# Fitting an antibody Fv to the surface of Rpo5

A surface that mixes charged side chains, exposed backbone and small hydrophobic patches is awkward to bind, because every polar group that loses its water needs a new partner. Here an antibody Fv faces such a surface on DNA-directed RNA polymerase subunit Rpo5 from Nitrososphaerota. All structures and binding outcomes below are computed predictions, not measurements.

The target sequence is: MSEKKVVKITNHAYQPKHEILPKKEAEEILKKYNAKPSQLPYIMISDKALEDLDVRPGDIIKITRKSPTAGESVYYRYVVEG

The starting Fv is: VH: EVQLVQSGAEVKKPGSSVKVSCKASGGSFRESSYSWVRQAPGQGLEWMGGIIPLLDYINYAQKFQGRVTITADESTSTAYMELSSLRSEDTAVYYCARQNVLYPSPPSWGQGTLVTVSS VL: NFMLTQPHSVSESPGKTVTISCTRSSGRILHGSLYWYQQRPGSAPTTVIYRAEERPSGVPDRFSGSIDSSSNSASLTISGLKTEDEADYYCQSVDRDNNNKVFGGGTKLTVL

Structure prediction before any mutation:
Amino acid sequence: MSEKKVVKITNHAYQPKHEILPKKEAEEILKKYNAKPSQLPYIMISDKALEDLDVRPGDIIKITRKSPTAGESVYYRYVVEG
Amino acid sequence: EVQLVQSGAEVKKPGSSVKVSCKASGGSFRESSYSWVRQAPGQGLEWMGGIIPLLDYINYAQKFQGRVTITADESTSTAYMELSSLRSEDTAVYYCARQNVLYPSPPSWGQGTLVTVSS
Amino acid sequence: NFMLTQPHSVSESPGKTVTISCTRSSGRILHGSLYWYQQRPGSAPTTVIYRAEERPSGVPDRFSGSIDSSSNSASLTISGLKTEDEADYYCQSVDRDNNNKVFGGGTKLTVL
């Protein structure tokens, strides 16, 4: 073995998709559920699931999880800094 | 709005510990993050760690892991930073900084606490 | 691990404009975790920009912040310089590998 290689394993079928809601959609989601940001589950701005996203504190993240048996679920999380 | 008042200056011997307080007034104590940042004489700002009471979340800079303890007392709205095994290199002004985690706002800074470690 | 590199010092005349850069050494510079602090001699820092481009209440509109993704840097721009702007300026971001806050080395602004 003449050199060391790091193998990165990604793109697993059960990994949820994370995306930033545009401000207009974020406002619509809060209005639809009559919710304040403090009532959403949180996600840290430093969470590795967000590392490719240019998130800001106060953004809402749409999380889409696909299951082989249960189909698609959508969750929302509020970005906090810390 | 929000004010942060820190404890007074301290003079310490090498090998001892110091505990600096940061009393917050205004706003929600639980809904804020409290960071500790130090500045050695003539030097820049250095982050030491922080706490978010709402989330029971504490994070330490690797450099200070094992020497720093950060706590919060909700009943007195006071954050604390304790640094142990003090050395002369720990002589610095220690700041607390507060930022609301639920309603994004600019960080607020305490007035600073001078800790002098005399050899 | 990354560094935020700032010029050591900058100077400019009253009424003119100065730009202070903050370049991230590795990984992508991001809006949501970028702050600018002003520190006058003998005083605690104060926040002049948060989330890369936003001004706190009470900070004059002659202070502005921006991100340039192509150079992987942030900039603090101060127009209409006043003698009271003479201070040290620090940028700050977050290392998402270890959730540490990282400060730039600081820039001494002299208003001549």

Binder residues carry the prefix VH or VL, and residues without one belong to Rpo5. Numbering runs sequentially along each chain and follows no antibody scheme.

At the start, VH lies mainly against the strand residues Y42, M44, Y78 and V80, while VL covers the loops and helix from I45 to P57. Each trial is made on, and compared with, the best design so far, called the reference.

## CDR-H3 near P57 and Y78

Trial 1 combines VH Y103→F with VH P104→A. The tyrosine only grazes K36 and Y78, while the proline rests on P57 and G58. The variant ranks about level with the reference, which stays in place. The phenylalanine reaches P37, and the alanine keeps P57 but gives up G58, so a small gain may offset a small loss.

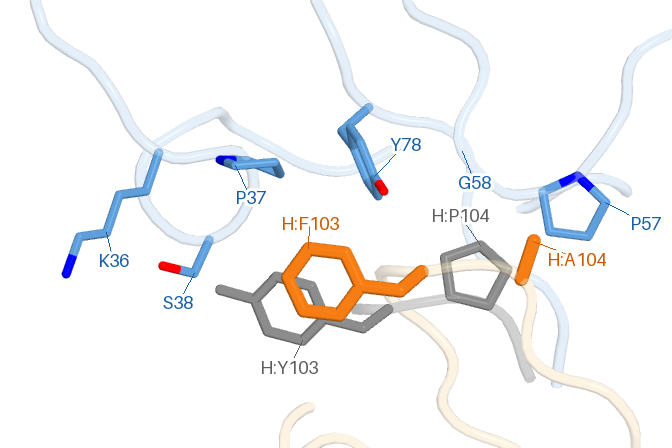
VH Y103→F and VH P104→A near P37, P57, G58 and Y78, with old side chains in gray, new ones in orange and target residues in blue. In every panel, a dashed line is a polar contact in that particular model; the text follows the consensus of the predictions, so the two can differ.

Trial 2 changes the same loosely engaged tyrosine alone, as VH Y103→R. Again the ranking hardly moves, and the edit is not kept. The arginine merely brushes Y78, and a hydrogen bond appears elsewhere between VL S33 and E81. This position probably tolerates such different chemistry because it is peripheral.

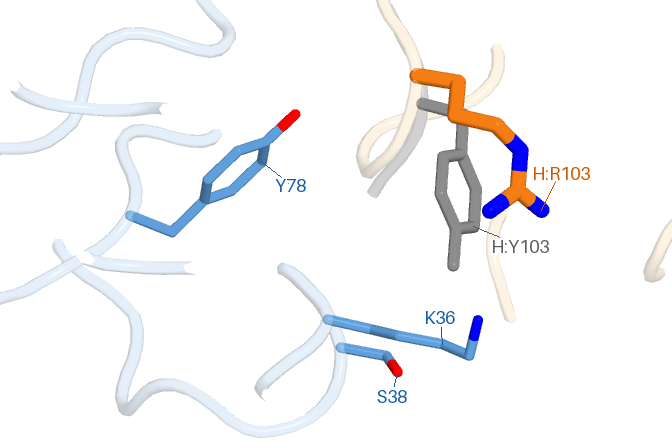
VH Y103→R with K36, S38 and Y78.

## CDR-L1 and CDR-L3 around the helix

In trial 3 the edit is VL L30→K, at a CDR-L1 leucine that leans on D54. Predicted binding is essentially unchanged, so the leucine stays. The lysine lies against E51 and donates hydrogen bonds to the backbone of L50 and L53, but VL R96 already serves that backbone, which may leave little to gain. That arginine also trades its bond to I45 for a salt bridge with E51, while VL D97 loses its bridge to K48.

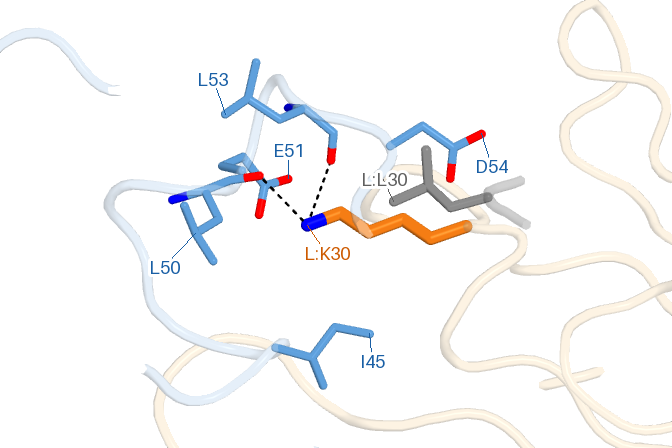
VL L30→K beside L50, E51, L53 and D54.

Trial 4 makes VL D97→W and VL N99→L in CDR-L3, where the aspartate pairs with K48 and the asparagine hydrogen-bonds to S46. The result is a poorer predicted binder and is set aside. Neither new side chain can be placed reliably. Stripping polar partners from K48 and S46 is a plausible cost, though the two edits cannot be separated.

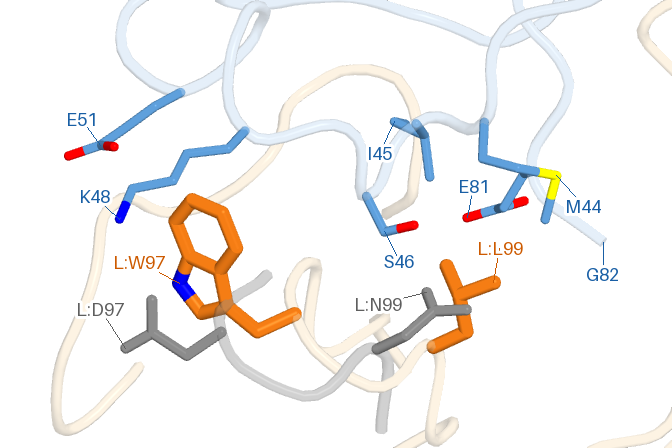
VL D97→W and VL N99→L, with target residues including M44, S46 and K48.

Trial 5 pairs VL S33→L in CDR-L1 with VL R96→S in CDR-L3. The original serine scarcely reaches I45, whereas the arginine sits on S46 and hydrogen-bonds to the backbone of I45, L50 and L53. This variant ranks higher and becomes the reference.

The leucine now covers I45 and S46, and the new serine touches K48. The pose also shifts: VH Q99 and VH V101 meet E81, the latter through a main-chain hydrogen bond, while VH L102 leaves S38 and Y42. Added hydrophobic burial and the new seating may outweigh the arginine's lost bonds, but neither edit can be credited alone.

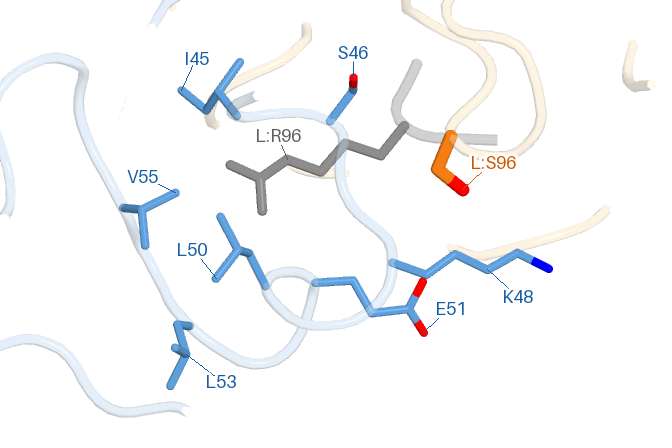
VL R96→S with I45, S46, K48, L50 and L53.

## The margins at CDR-L2 and CDR-H1

Trial 6 introduces VL A52→G at a CDR-L2 position with no persistent target contact. It ranks far lower and is dropped. The glycine has no lasting contact either, yet VH Y57 loses M44, VH P104 loses R56 and VL R28 loses its salt bridge to E51, while other contacts form. Local contacts do not explain the fall; perhaps glycine loosens a loop that positions its neighbours.

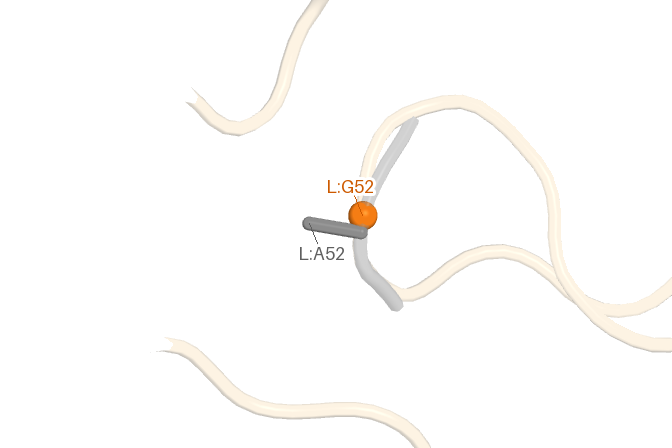
VL A52→G, with the old binder laid onto the new pose and no target residue near enough to draw.

Trial 7 tests VH S33→F in CDR-H1, where the serine just skims the terminal G82. The variant ranks lower, so serine is retained. The ring settles against G82, but VH I52 loses its own contact there, and the VH P104 contact with R56 and VL R28 bridge to E51 disappear. The added bulk seems to displace existing packing.

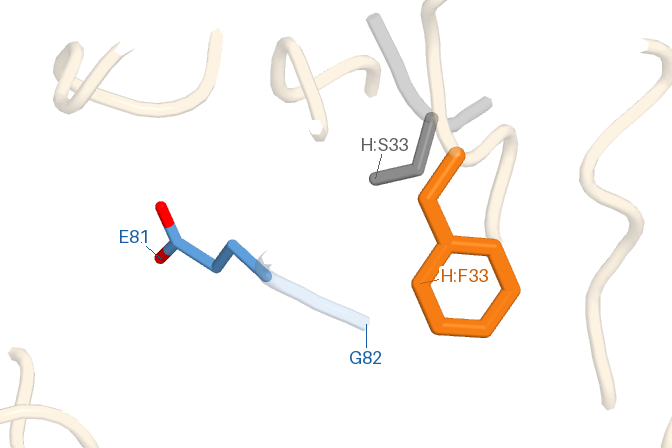
VH S33→F beside E81 and G82.

## The strands, the C-terminus and the helix flank

Trial 8 joins VH Q99→Y with VL R28→Y. The CDR-H3 glutamine lies against E81, and the CDR-L1 arginine forms salt bridges with E51 and D52. This is a much poorer predicted binder, and neither edit is kept. VH Y99 holds E81 and adds a hydrogen bond to the G82 backbone, but VL Y28 finds no stable contact. Lost charge pairing is the likeliest cause, although the VH edit could contribute.

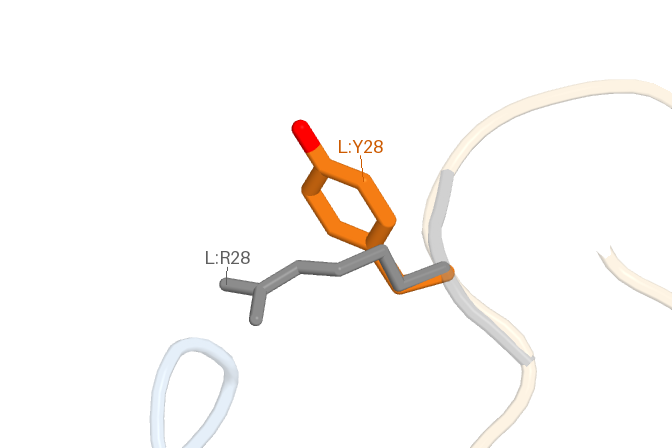
VL R28→Y, with the old binder overlaid on the new pose and no target residue within drawing range.

In trial 9 the edits are VH V101→L and VL L30→Y. The valine contacts E81 and pairs with its backbone, and the VL leucine now rests on E51. The pair ranks below the reference and is discarded. VH L101 keeps the backbone bond but packs against V80, while the tyrosine exchanges E51 for a hydrogen bond to the L53 backbone. Either change in packing could be responsible.

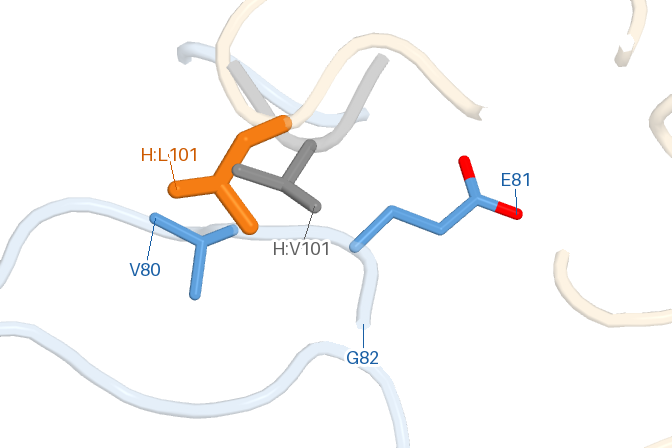
VH V101→L with V80, E81 and G82.

Trial 10 repeats VH V101→L, now with VH L102→I, whose leucine lies on Y78 and hydrogen-bonds to it through the main chain. Predicted binding is poorer, and the reference stands. The isoleucine keeps that bond and moves its packing to S38 and Y42. VH L101 again turns to V80, this time losing the E81 backbone bond, and the VL R28 salt bridges break. The shared edit makes VH L101 a suspect, but it is never tested alone.

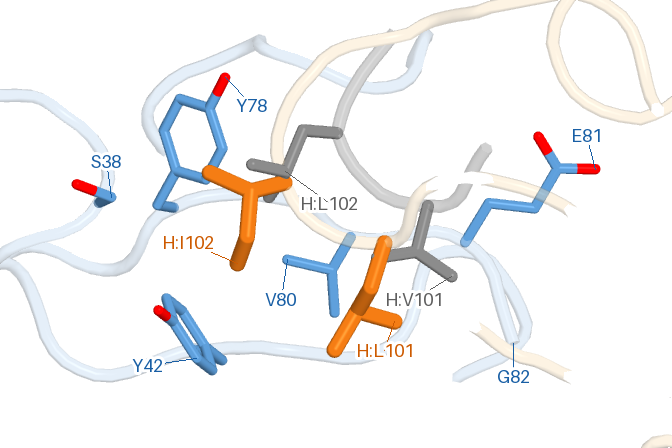
VH V101→L and VH L102→I among S38, Y42, Y78, V80 and E81.

Trial 11 combines VH Y57→L in CDR-H2 with VL K101→L in CDR-L3. The tyrosine covers M44, and the lysine makes only glancing contact with G82. The variant ranks far lower and goes no further. Its pose is too uncertain for new contacts to be read. Aromatic rings suit methionine, so losing that pairing may matter, as may removing a positive charge near the acidic C-terminus.

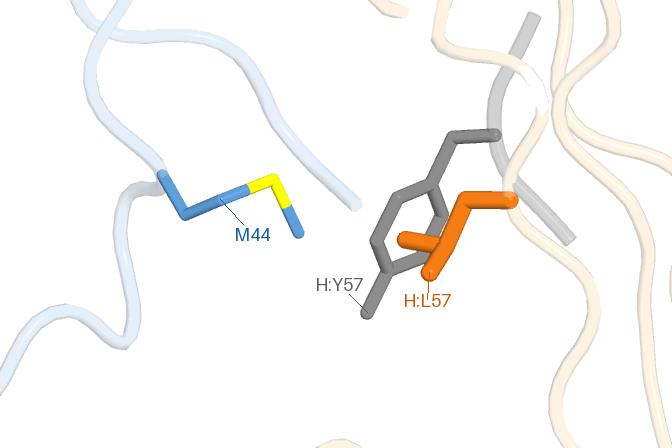
VH Y57→L with M44.

## CDR-L1 between I45 and V55

Trial 12 makes VL G32→K, at a glycine that hardly reaches I45. The variant is a better predicted binder and takes over as the reference. The lysine lies along I45 and V55 and hydrogen-bonds to the backbone of L50 and L53, while VL N99 gains contact with M44. Lysine appears to suit both needs of this spot: its methylenes cover hydrophobic side chains, and its amine serves carbonyls once held by VL R96.

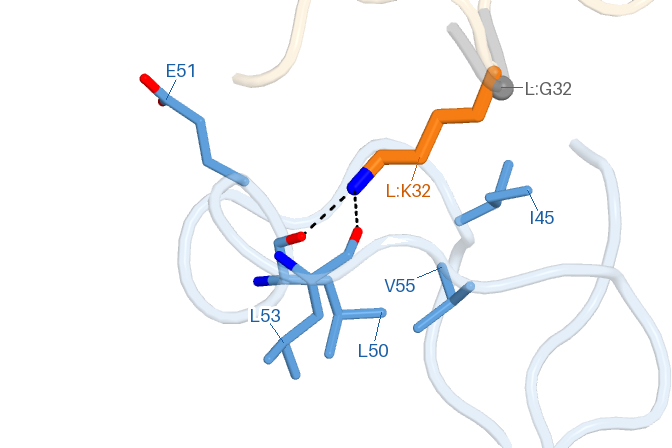
VL G32→K among I45, L50, L53 and V55.

Trial 13 edits that lysine, VL K32→Q, together with VL D95→G, at an aspartate that only brushes S46. The ranking is about the same, and the reference is unchanged. Glutamine preserves the I45 and V55 packing and the bond to L53, though not the bond to L50, and the glycine remains marginal. Unless the edits compensate for each other, reach and a donor tip seem to matter more here than charge.

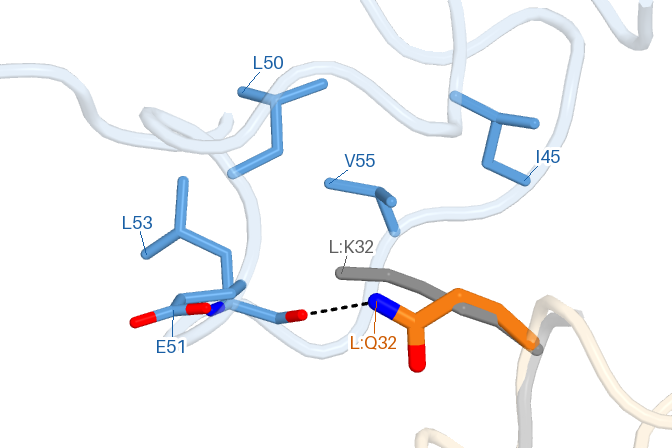
VL K32→Q with I45, L50, L53 and V55.

## Around R56 and E81

Trial 14 brings in VH P104→E and VL R51→E. The proline rests on R56 and P57. The CDR-L2 arginine bridges to D54 and bonds to the V55 backbone, despite lying against the like-charged R56. The combination ranks lower and is not adopted. VH E104 does form a salt bridge with R56, but VL E54 loses its own, and VL E51 gives up the arginine's contacts and sits near E81. The new ion pair probably cannot repay those losses and the repulsion.

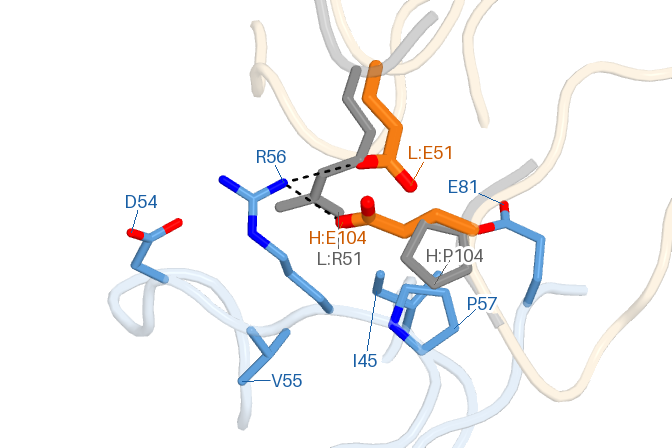
VH P104→E and VL R51→E around D54, V55, R56, P57 and E81.

Trial 15 couples VH V101→I with VL E54→D. The valine holds E81, and the CDR-L2 glutamate pairs with R56. The variant ranks alongside the reference and does not replace it. Isoleucine keeps the E81 packing and backbone bond and adds V80, while the shorter aspartate loses steady contact. The effects may cancel, or both may be small.

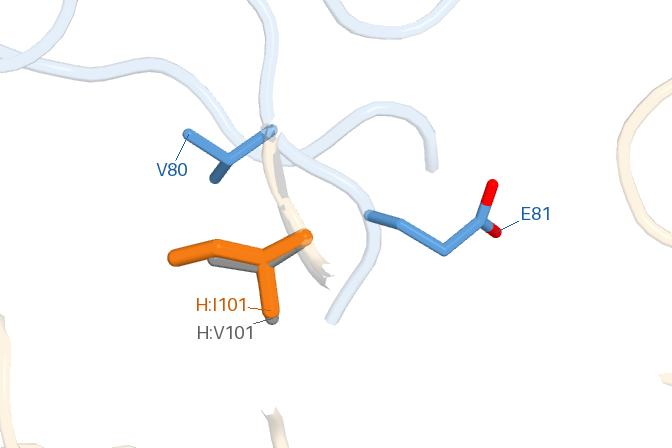
VH V101→I beside V80 and E81.

## The whole interface

The best design is that of trial 12, carrying VL G32→K, VL S33→L and VL R96→S. It ranks far higher than the start, and its interface is predicted with moderate confidence.

Its sequence is: VH: EVQLVQSGAEVKKPGSSVKVSCKASGGSFRESSYSWVRQAPGQGLEWMGGIIPLLDYINYAQKFQGRVTITADESTSTAYMELSSLRSEDTAVYYCARQNVLYPSPPSWGQGTLVTVSS VL: NFMLTQPHSVSESPGKTVTISCTRSSGRILHKLLYWYQQRPGSAPTTVIYRAEERPSGVPDRFSGSIDSSSNSASLTISGLKTEDEADYYCQSVDSDNNNKVFGGGTKLTVL

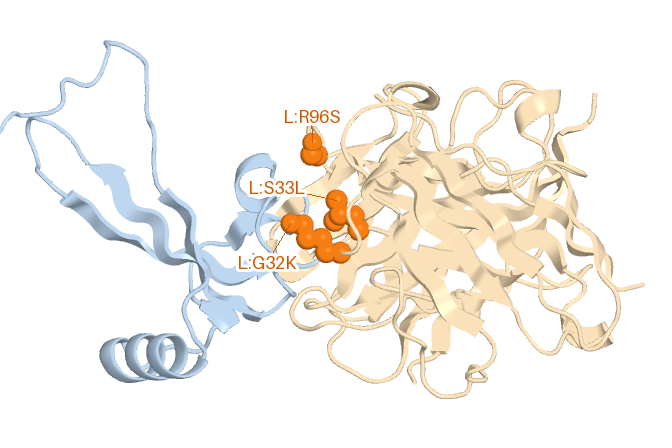
The final complex, with Rpo5 in pale blue, the Fv in pale orange and side chains that differ from the start as orange spheres.

On the helix side, the predictions favor a long side chain with a hydrogen-bond donor at VL 32, covering I45 and V55 and reaching the backbone around L53. They also favor leucine at VL 33 together with a small residue at VL 96. Arginines at VL 28 and VL 51 appear to suit the acidic E51, D52 and D54.

On the strand side, they favor keeping the aromatic VH Y57 over M44, a β-branched residue at VH 101 against E81, and the main-chain bond from VH L102 to Y78, while VH 103 is tolerant. Most of these preferences rest on paired edits and remain inferences.

The predictions argue directly against glycine at VL 52 and phenylalanine at VH 33. More tentatively, they argue against leucine at VH 101, an acid at VL 51, and hydrophobic replacements for the polar CDR-L3 residues VL D97, VL N99 and VL K101.